Client: The target is a PorT family protein from Bacteroidota.
Target sequence: MKTIILFTVLIFCSLSLKAQSESNSEESKFRFGFNLGANYSMIKPVNTPTANYEISNGIGYNLGVLMDYSVTDNFIISPKTELAIHNSSMEFRNNSNGSSYSYKILPISLNVMTHFKYKITGKKHIPYIFVGPNLKLPLSRNPTINTAYKTSYDIALDFGIGLENKVKNFIFAPELRYSYGLLNINGNPSLKGLKLHSISLVLNFT
Starting binder: SSAKEEMKKFIRKYMKKLKKMYEDFKEEMKELREKKKKNGGKLSKEDEFEEIIVEIGMIGYKLNMEILQQILN

Predicted complex (target, then binder):
Amino acid sequence: MKTIILFTVLIFCSLSLKAQSESNSEESKFRFGFNLGANYSMIKPVNTPTANYEISNGIGYNLGVLMDYSVTDNFIISPKTELAIHNSSMEFRNNSNGSSYSYKILPISLNVMTHFKYKITGKKHIPYIFVGPNLKLPLSRNPTINTAYKTSYDIALDFGIGLENKVKNFIFAPELRYSYGLLNINGNPSLKGLKLHSISLVLNFT
Amino acid sequence: SSAKEEMKKFIRKYMKKLKKMYEDFKEEMKELREKKKKNGGKLSKEDEFEEIIVEIGMIGYKLNMEILQQILN
């Protein structure tokens, strides 16, 4: 658990040390900050079987840190590391005796992402679009308790829109993010596949 | 180990940057509160929205600092 967090922080360390060791006159190319947000996770069975199950999707939360590196005035590379709480589960029912089991799907993850942002400059409120990879690392303490998904990792393609608003001493950027799951994370033999998608409202402060 | 100590050094440095941002949030809130007092307890809709944003930023700061502190412990 703490080892994965160490790797993520080491990546941010390296980028921050590089920014610090360059000229102070170039400090405007780097902005550091944090975010928080809410997500709605959506689990999707692949080739939906006739097995008896129910899906429960719900509201989760995101919390993390980020850096914006301005490659140009319009093109920004934004590495982010977020702790994500997902509220999605599957209930599998046995038609024969009415018993059931419910499994949480990727309930806690460390999401390491890099977003490539494009800003439309020249306005008081600066809209942007973005796209980028998202590596989701499970932080479950006991992965054998949740047998409905694999405990390895997931990869998603993130994309969305946001709006940068300069406040006196910081930038506030509400962001609508879609995370399109790319990997089959299914761990249940009664399913052919399982993917996790999410939509998030994230508030970035830099 | 050496890598662990370098990580902790970075986290402490990053926490200092966040504390600086928090001082900016406090200054902004103070200015809004003084403006509200001058205007008989009212702010424009734009200033009311800004007050909410700064309050959310202060919450986000506290949550992130708590996580970072736990990593140091």
Every effect on binding discussed here comes from a computed interface score rather than an experiment, and the structures are models too.

Client: The first step makes two changes to the binder, F10Y in helix 1 and Y61R in helix 2. How does it compare with the start?

Consultant: It is far inferior by the score, so the starting design stays the reference. There, F10 packs on the target's C13 and S16, and Y61 on its F34. The variant has no trustworthy predicted placement, so no new contacts can be read. Y61R puts a charge where an aromatic ring met another ring, a likely handicap, but the two changes can't be separated.

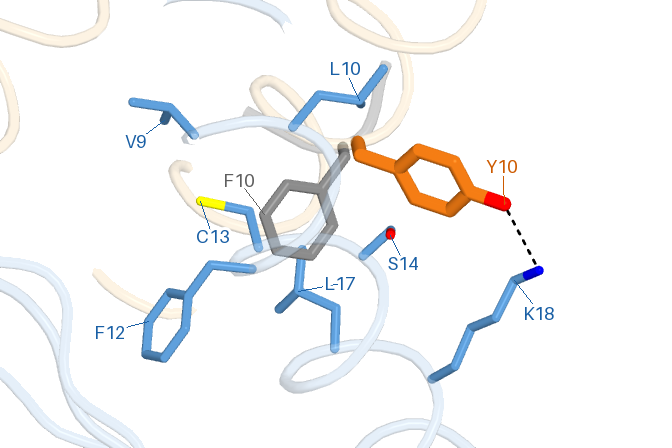
Close-up of F10Y, with the old side chain gray, the new one orange and the target's residues, including F12, C13 and L17, blue. In every panel, a dashed line is a polar contact in that particular model; the text follows the consensus of the predictions, so the two can differ.

Client: Next, A3W near the start of helix 1, with N64V and I67V towards the end of helix 2?

Consultant: Together they are computed to be strongly favorable, and all three carry forward into a new reference. V64 keeps N64's contacts with the target's F34 and L63. V67 stays at the fringe of L63, as I67 did, and W3 finds no steady partner. One plausible reason is that valine suits those greasy neighbors better than a polar asparagine, though no variant isolates it.

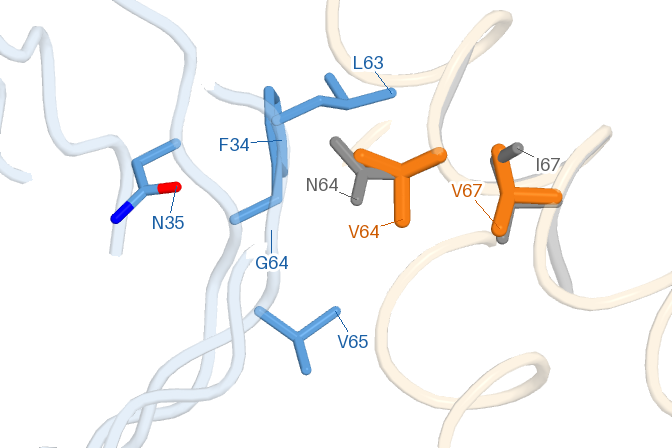
Close-up of N64V and I67V beside the target's F34, L63 and V65.

Client: Now three changes in helix 2: E46V, G57R and L63H?

Consultant: Far inferior by the score; the reference stands. In it, E46 forms a salt bridge with the target's K124, G57 lies close to F34 and F205, and the binder's L63 packs on the target's own L63. The model can't place the variant reliably. E46V necessarily gives up the charge pairing, and G57R brings bulk and charge towards two aromatic rings; either could contribute.

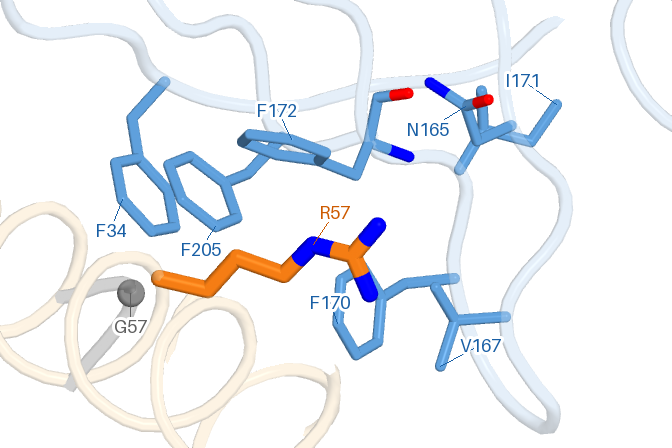
Close-up of G57R, laid onto the earlier design's pose, near the target's F34, F170 and F205.

Client: What about G60L plus V64W, both in helix 2?

Consultant: This pair is computed to be highly unfavorable and is dropped. G60 sits lightly against the target's F34, L36 and L63, while V64 packs on F34 and L63. Both replacements are greasy, so polarity isn't the issue. Size may be: two larger side chains enter a closely packed area, and the predicted placement is no longer dependable.

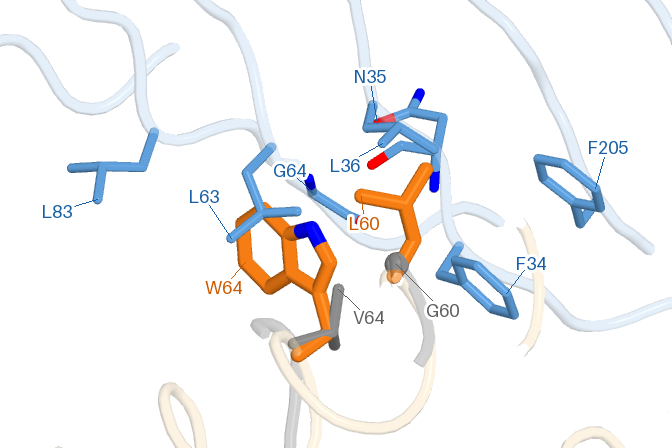
Close-up of V64W and G60L, laid onto the earlier design's pose, near the target's F34, L36 and L63.

Client: Moving to helix 1, how do K13L and F25E do together?

Consultant: Far worse than the reference, which is kept. L13 actually packs on the target's Q20, which K13 only grazes. F25, however, packs on F34, F170 and F205, and E25 keeps only F170. A negative charge is a poor substitute for an aromatic ring among three others, so F25E is the likelier culprit, though the step doesn't prove it.

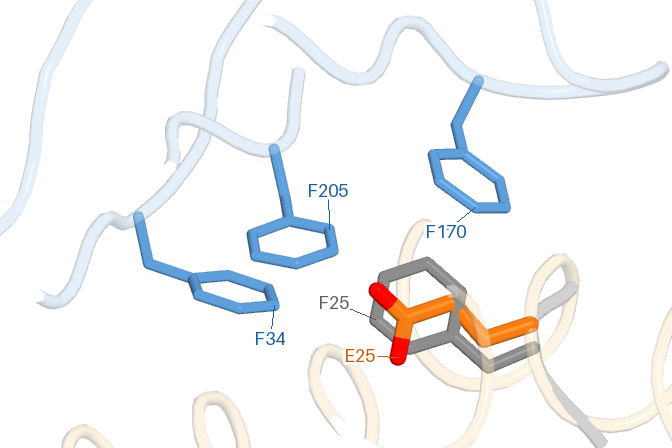
Close-up of F25E with the target's F34, F170 and F205.

Client: And L18S in helix 1 with G60N in helix 2?

Consultant: The score puts it far below the reference, and neither change is kept. L18 packs on the target's G33, and G60 lies beside F34, L36 and L63. The variant's pose is too uncertain to show replacement contacts. Both changes add polarity next to a largely greasy surface, which may be the problem.

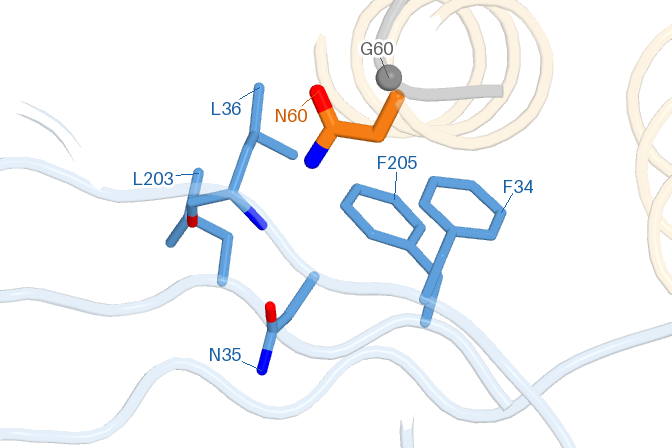
Close-up of G60N, laid onto the earlier design's pose, near the target's F34, L36 and F205.

Client: Staying in helix 1, what do M21L and D24N do?

Consultant: They are superior by the score, by a plain margin, and both carry forward into the new reference. L21 keeps M21's packing on the target's F34 and T206 but loses F205. N24 still packs on N169 and now hydrogen-bonds to its backbone. Nearby, the unchanged E28 gains packing on V167 and F170 and a hydrogen bond to N169. Removing D24's negative charge may ease this arrangement, but the two changes arrive together.

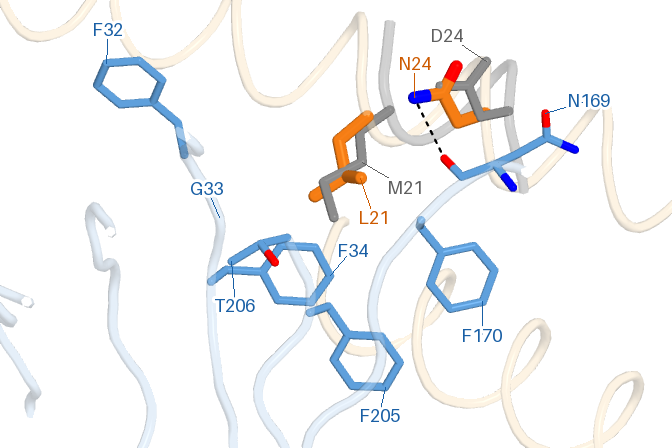
Close-up of M21L and D24N with the target's F34, N169 and T206.

Client: Then L21M and N24S in helix 1, along with V64M in helix 2?

Consultant: Far inferior by the score, so the reference is unchanged. M21 recovers F205 while keeping F34 and T206, so contact count alone doesn't explain the drop. S24 loses the hydrogen bond and hardly meets N169, and E28 loses its contacts with V167, N169 and F170. M64 trades F34 for G64 and V65, keeping L63. The lost network around N169 is a reasonable suspect.

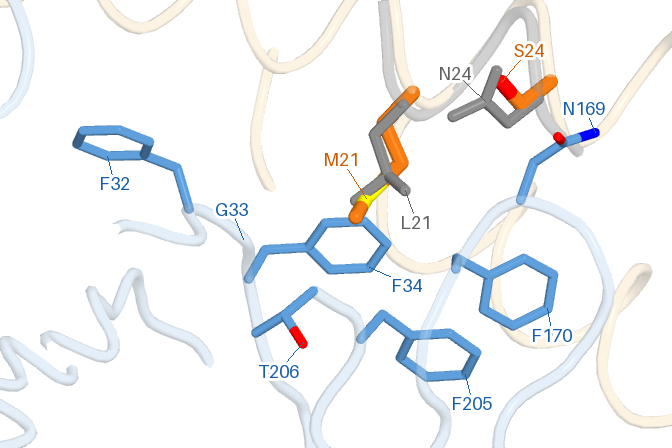
Close-up of L21M and N24S with the target's F34, N169 and F205.

Client: How about larger aromatics, L18F in helix 1 and G57Y in helix 2?

Consultant: They are computed to be strongly unfavorable together, and the reference holds. L18 packs on the target's G33, and G57 comes near F34 and F205. No reliable pose emerges for the variant. Since both new side chains are much bigger, crowding is a fair guess.

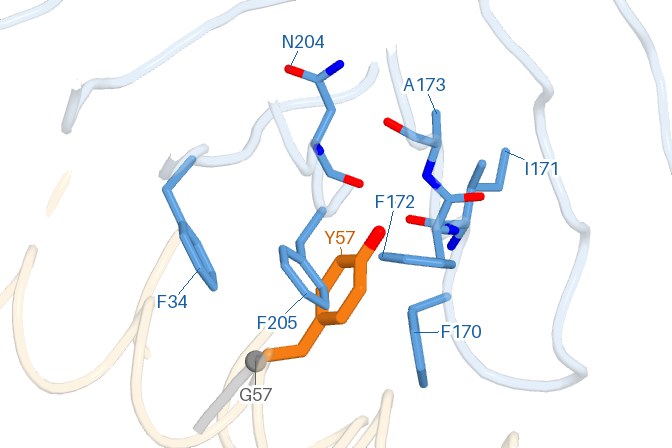
Close-up of G57Y, laid onto the earlier design's pose, near the target's F34, F170 and F205.

Client: And two glutamines in helix 1, L18Q and E27Q?

Consultant: Inferior by the score, though not drastically, and not adopted. The contacts don't account for it: Q18 still packs on the target's G33, and Q27 still packs on N169. Swapping greasy L18 for a polar side chain may cost something that a contact list misses.

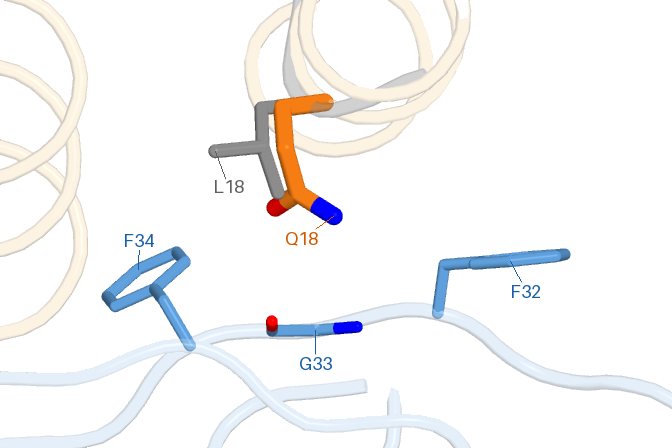
Close-up of L18Q with the target's F32, G33 and F34.

Client: Next, E28G in helix 1 with E46N and V54R in helix 2?

Consultant: This one is essentially level with the reference, which therefore stays. G28 loses E28's contacts with the target's V167, F170 and N169, and N46 loses the salt bridge with K124. In return, R54 keeps V54's packing on F170 and hydrogen-bonds to N169, while E50 picks up a salt bridge with K168 as E31 gives one up. Gains and losses appear to offset each other.

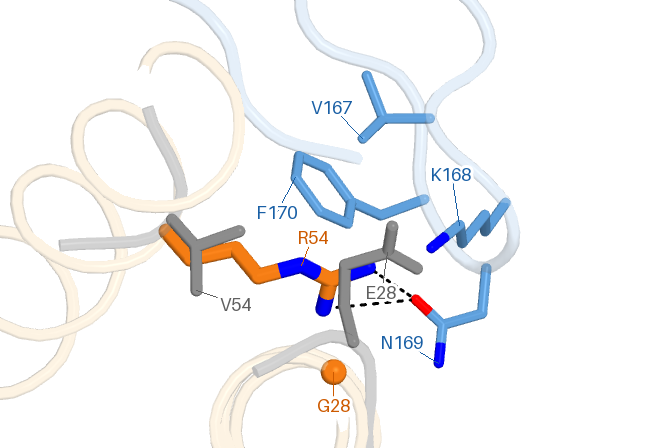
Close-up of V54R and E28G with the target's V167, K168, N169 and F170.

Client: What happens with Y14K in helix 1 and G60L in helix 2?

Consultant: The result is far inferior by the score and is set aside. Y14 packs on the target's F32 and V65 and hydrogen-bonds to the backbone of G33 and L66. Lysine has no ring to offer F32, a likely loss. G60L is present too, and the uncertain pose leaves their shares unresolved.

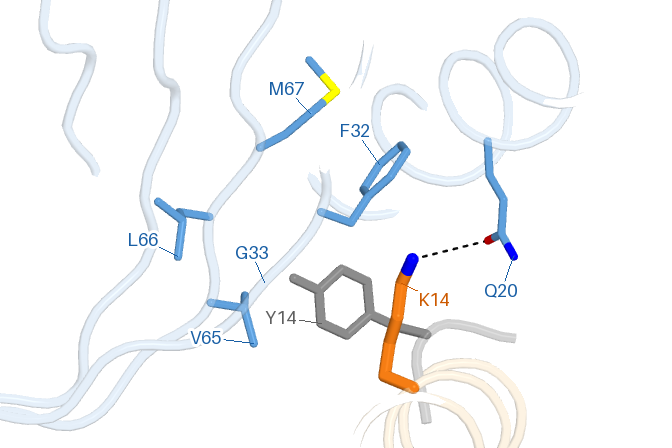
Close-up of Y14K with the target's F32, G33, V65 and L66.

Client: K17Q and L21P, both in helix 1?

Consultant: Computed to be very unfavorable; nothing carries over. Q17 still packs on the target's F32, as K17 does. P21 loses F34 and T206 and merely brushes F32. Proline also tends to disrupt a helix when placed inside one, which makes L21P the more probable cause.

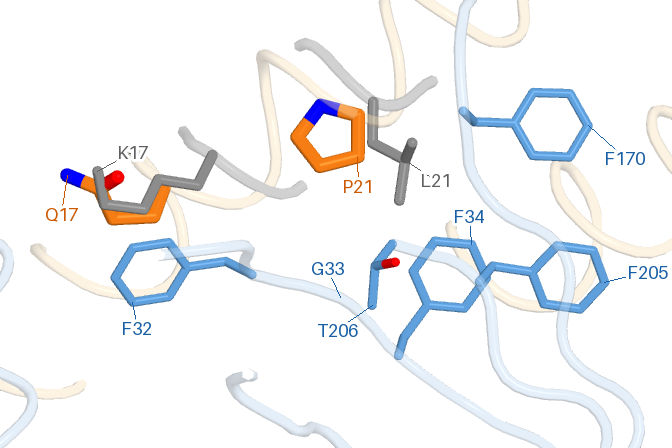
Close-up of L21P and K17Q with the target's F32, F34 and T206.

Client: Now F10Y returns, joined by G60W and I71W in helix 2?

Consultant: Again far below the reference, which remains. F10 now packs on the target's F12 and C13, G60 lies near F34, L36 and L63, and I71 has no steady contact. The variant can't be placed with confidence. Tryptophan in place of glycine is a large increase in size at a close-fitting spot, so G60W may weigh heavily.

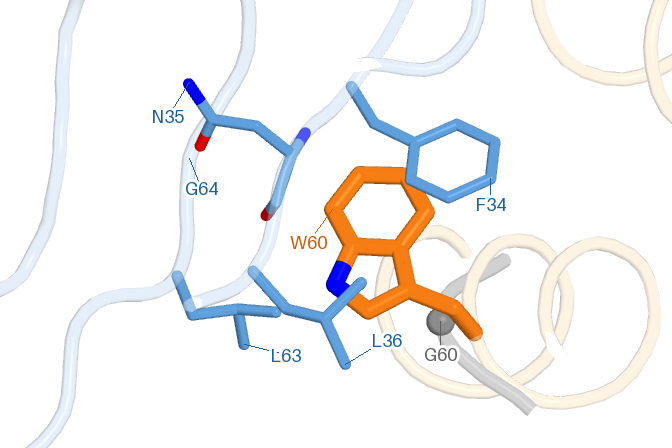
Close-up of G60W, laid onto the earlier design's pose, near the target's F34, L36 and L63.

Client: Does L21N with E31A, in helix 1, fare any differently?

Consultant: It is far inferior by the score, and the reference stays put. N21 hydrogen-bonds to the backbone of the target's F32 but loses packing on F34 and T206. A31 gives up the salt bridge with K168. N24 also loses N169, and F25 loses F34, while Y61 gains G33. One new polar contact seems not to repay the lost packing and charge pairing.

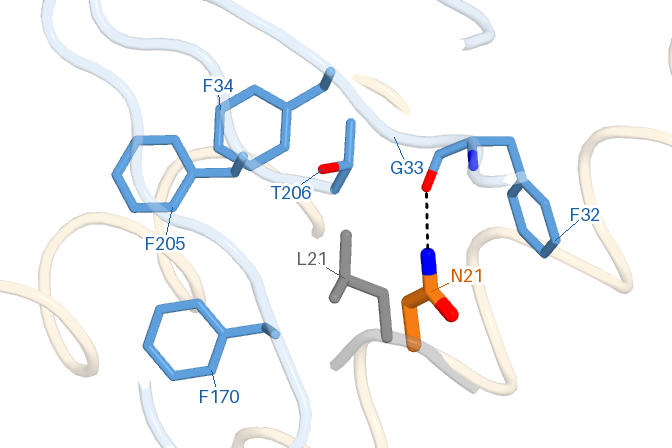
Close-up of L21N with the target's F32, F34 and T206.

Client: And E27D in helix 1 plus V64H in helix 2?

Consultant: Inferior, by a moderate step, and not kept. H64 holds V64's packing on the target's F34 and L63, adds G64, and hydrogen-bonds to the backbone of N35 and G64. Yet D27, one carbon shorter than E27, barely reaches N169, and E28 loses its hydrogen bond there. L21 gains F205 as I53 loses it. The weaker hold on N169 may outweigh the gains.

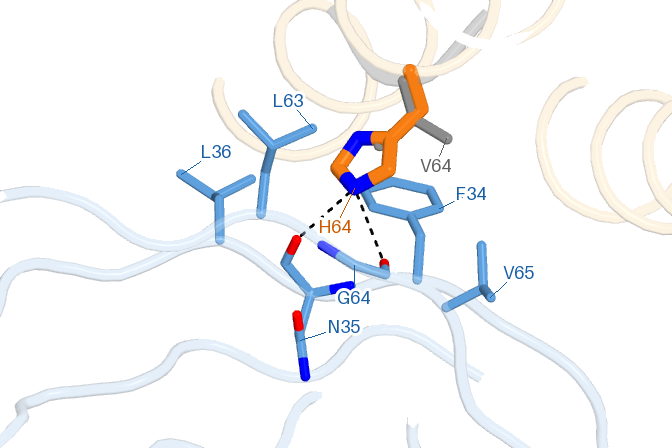
Close-up of V64H with the target's F34, N35, L63 and G64.

Client: F10M and E27H in helix 1, with V64Q in helix 2?

Consultant: Also inferior by the score, without collapsing, so the reference continues. M10 packs on the target's L10, C13, S14 and L17, losing F12. H27 barely meets N169. Q64 keeps F34 and adds G64 and V65, but loses L63. K17 gains a hydrogen bond to Q20. More contacts don't bring a better score here; losing the aromatic pairing with F12 is one possible reason.

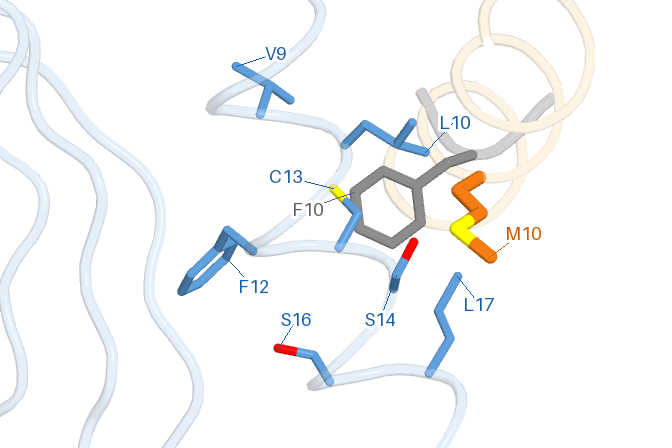
Close-up of F10M with the target's L10, F12, C13 and L17.

Client: The last step is Y61M and I71L, both in helix 2?

Consultant: Far inferior by the score, and neither is adopted. Y61 packs on the target's F34, whereas I71 has no steady target contact to lose. That points towards Y61M, since methionine is greasy but lacks a ring to set against F34. The unreliable pose keeps this an inference.

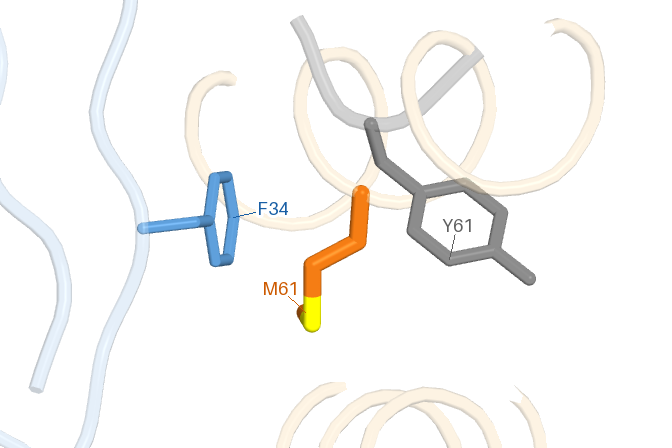
Close-up of Y61M beside the target's F34.

Client: Which design is the overall best, then?

Consultant: It is the reference set by M21L + D24N, which also carries A3W, N64V and I67V. It is far superior to the start by the score, and its predicted interface is confident.
Final binder: SSWKEEMKKFIRKYMKKLKKLYENFKEEMKELREKKKKNGGKLSKEDEFEEIIVEIGMIGYKLVMEVLQQILN

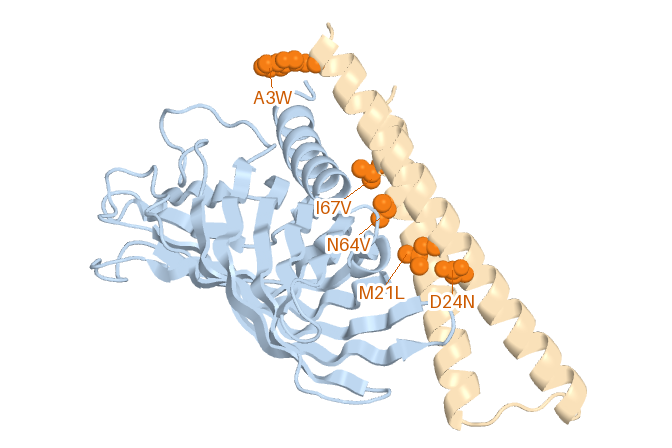
The whole final complex, with the target pale blue, the binder pale orange, and the side chains that differ from the start as orange spheres.

Client: So what does this target want from a binder?

Consultant: The predictions favor a greasy, partly aromatic core with polar contacts at its edge. In helix 1, F10 faces F12 and C13, Y14 faces F32 and V65, L18 meets G33, and F25 sits among F34, F170 and F205. Every replacement tried at these positions scores lower, always in company with another change. At 21, leucine is the best choice seen; asparagine and proline lose its packing, and a return to methionine also comes with a drop.

In helix 2, Y61 offers F34 a ring, and neither arginine nor methionine stands in well. Valine at 64 is favored over the larger or more polar side chains tried. G57 and G60 are best left small, since every bulkier replacement there accompanies a steep fall.

Around the target's N169, N24 and E27 are worth keeping. The charge pairings, E46 with K124 and E31 with K168, look useful but not clearly essential: a combination that loses both scores about level, with R54 and E50 making new contacts. Above all, avoid charge in the aromatic core, proline within helix 1, and bulk at the glycines. Because the changes were always tested in groups, each of these is a lean, not a proof.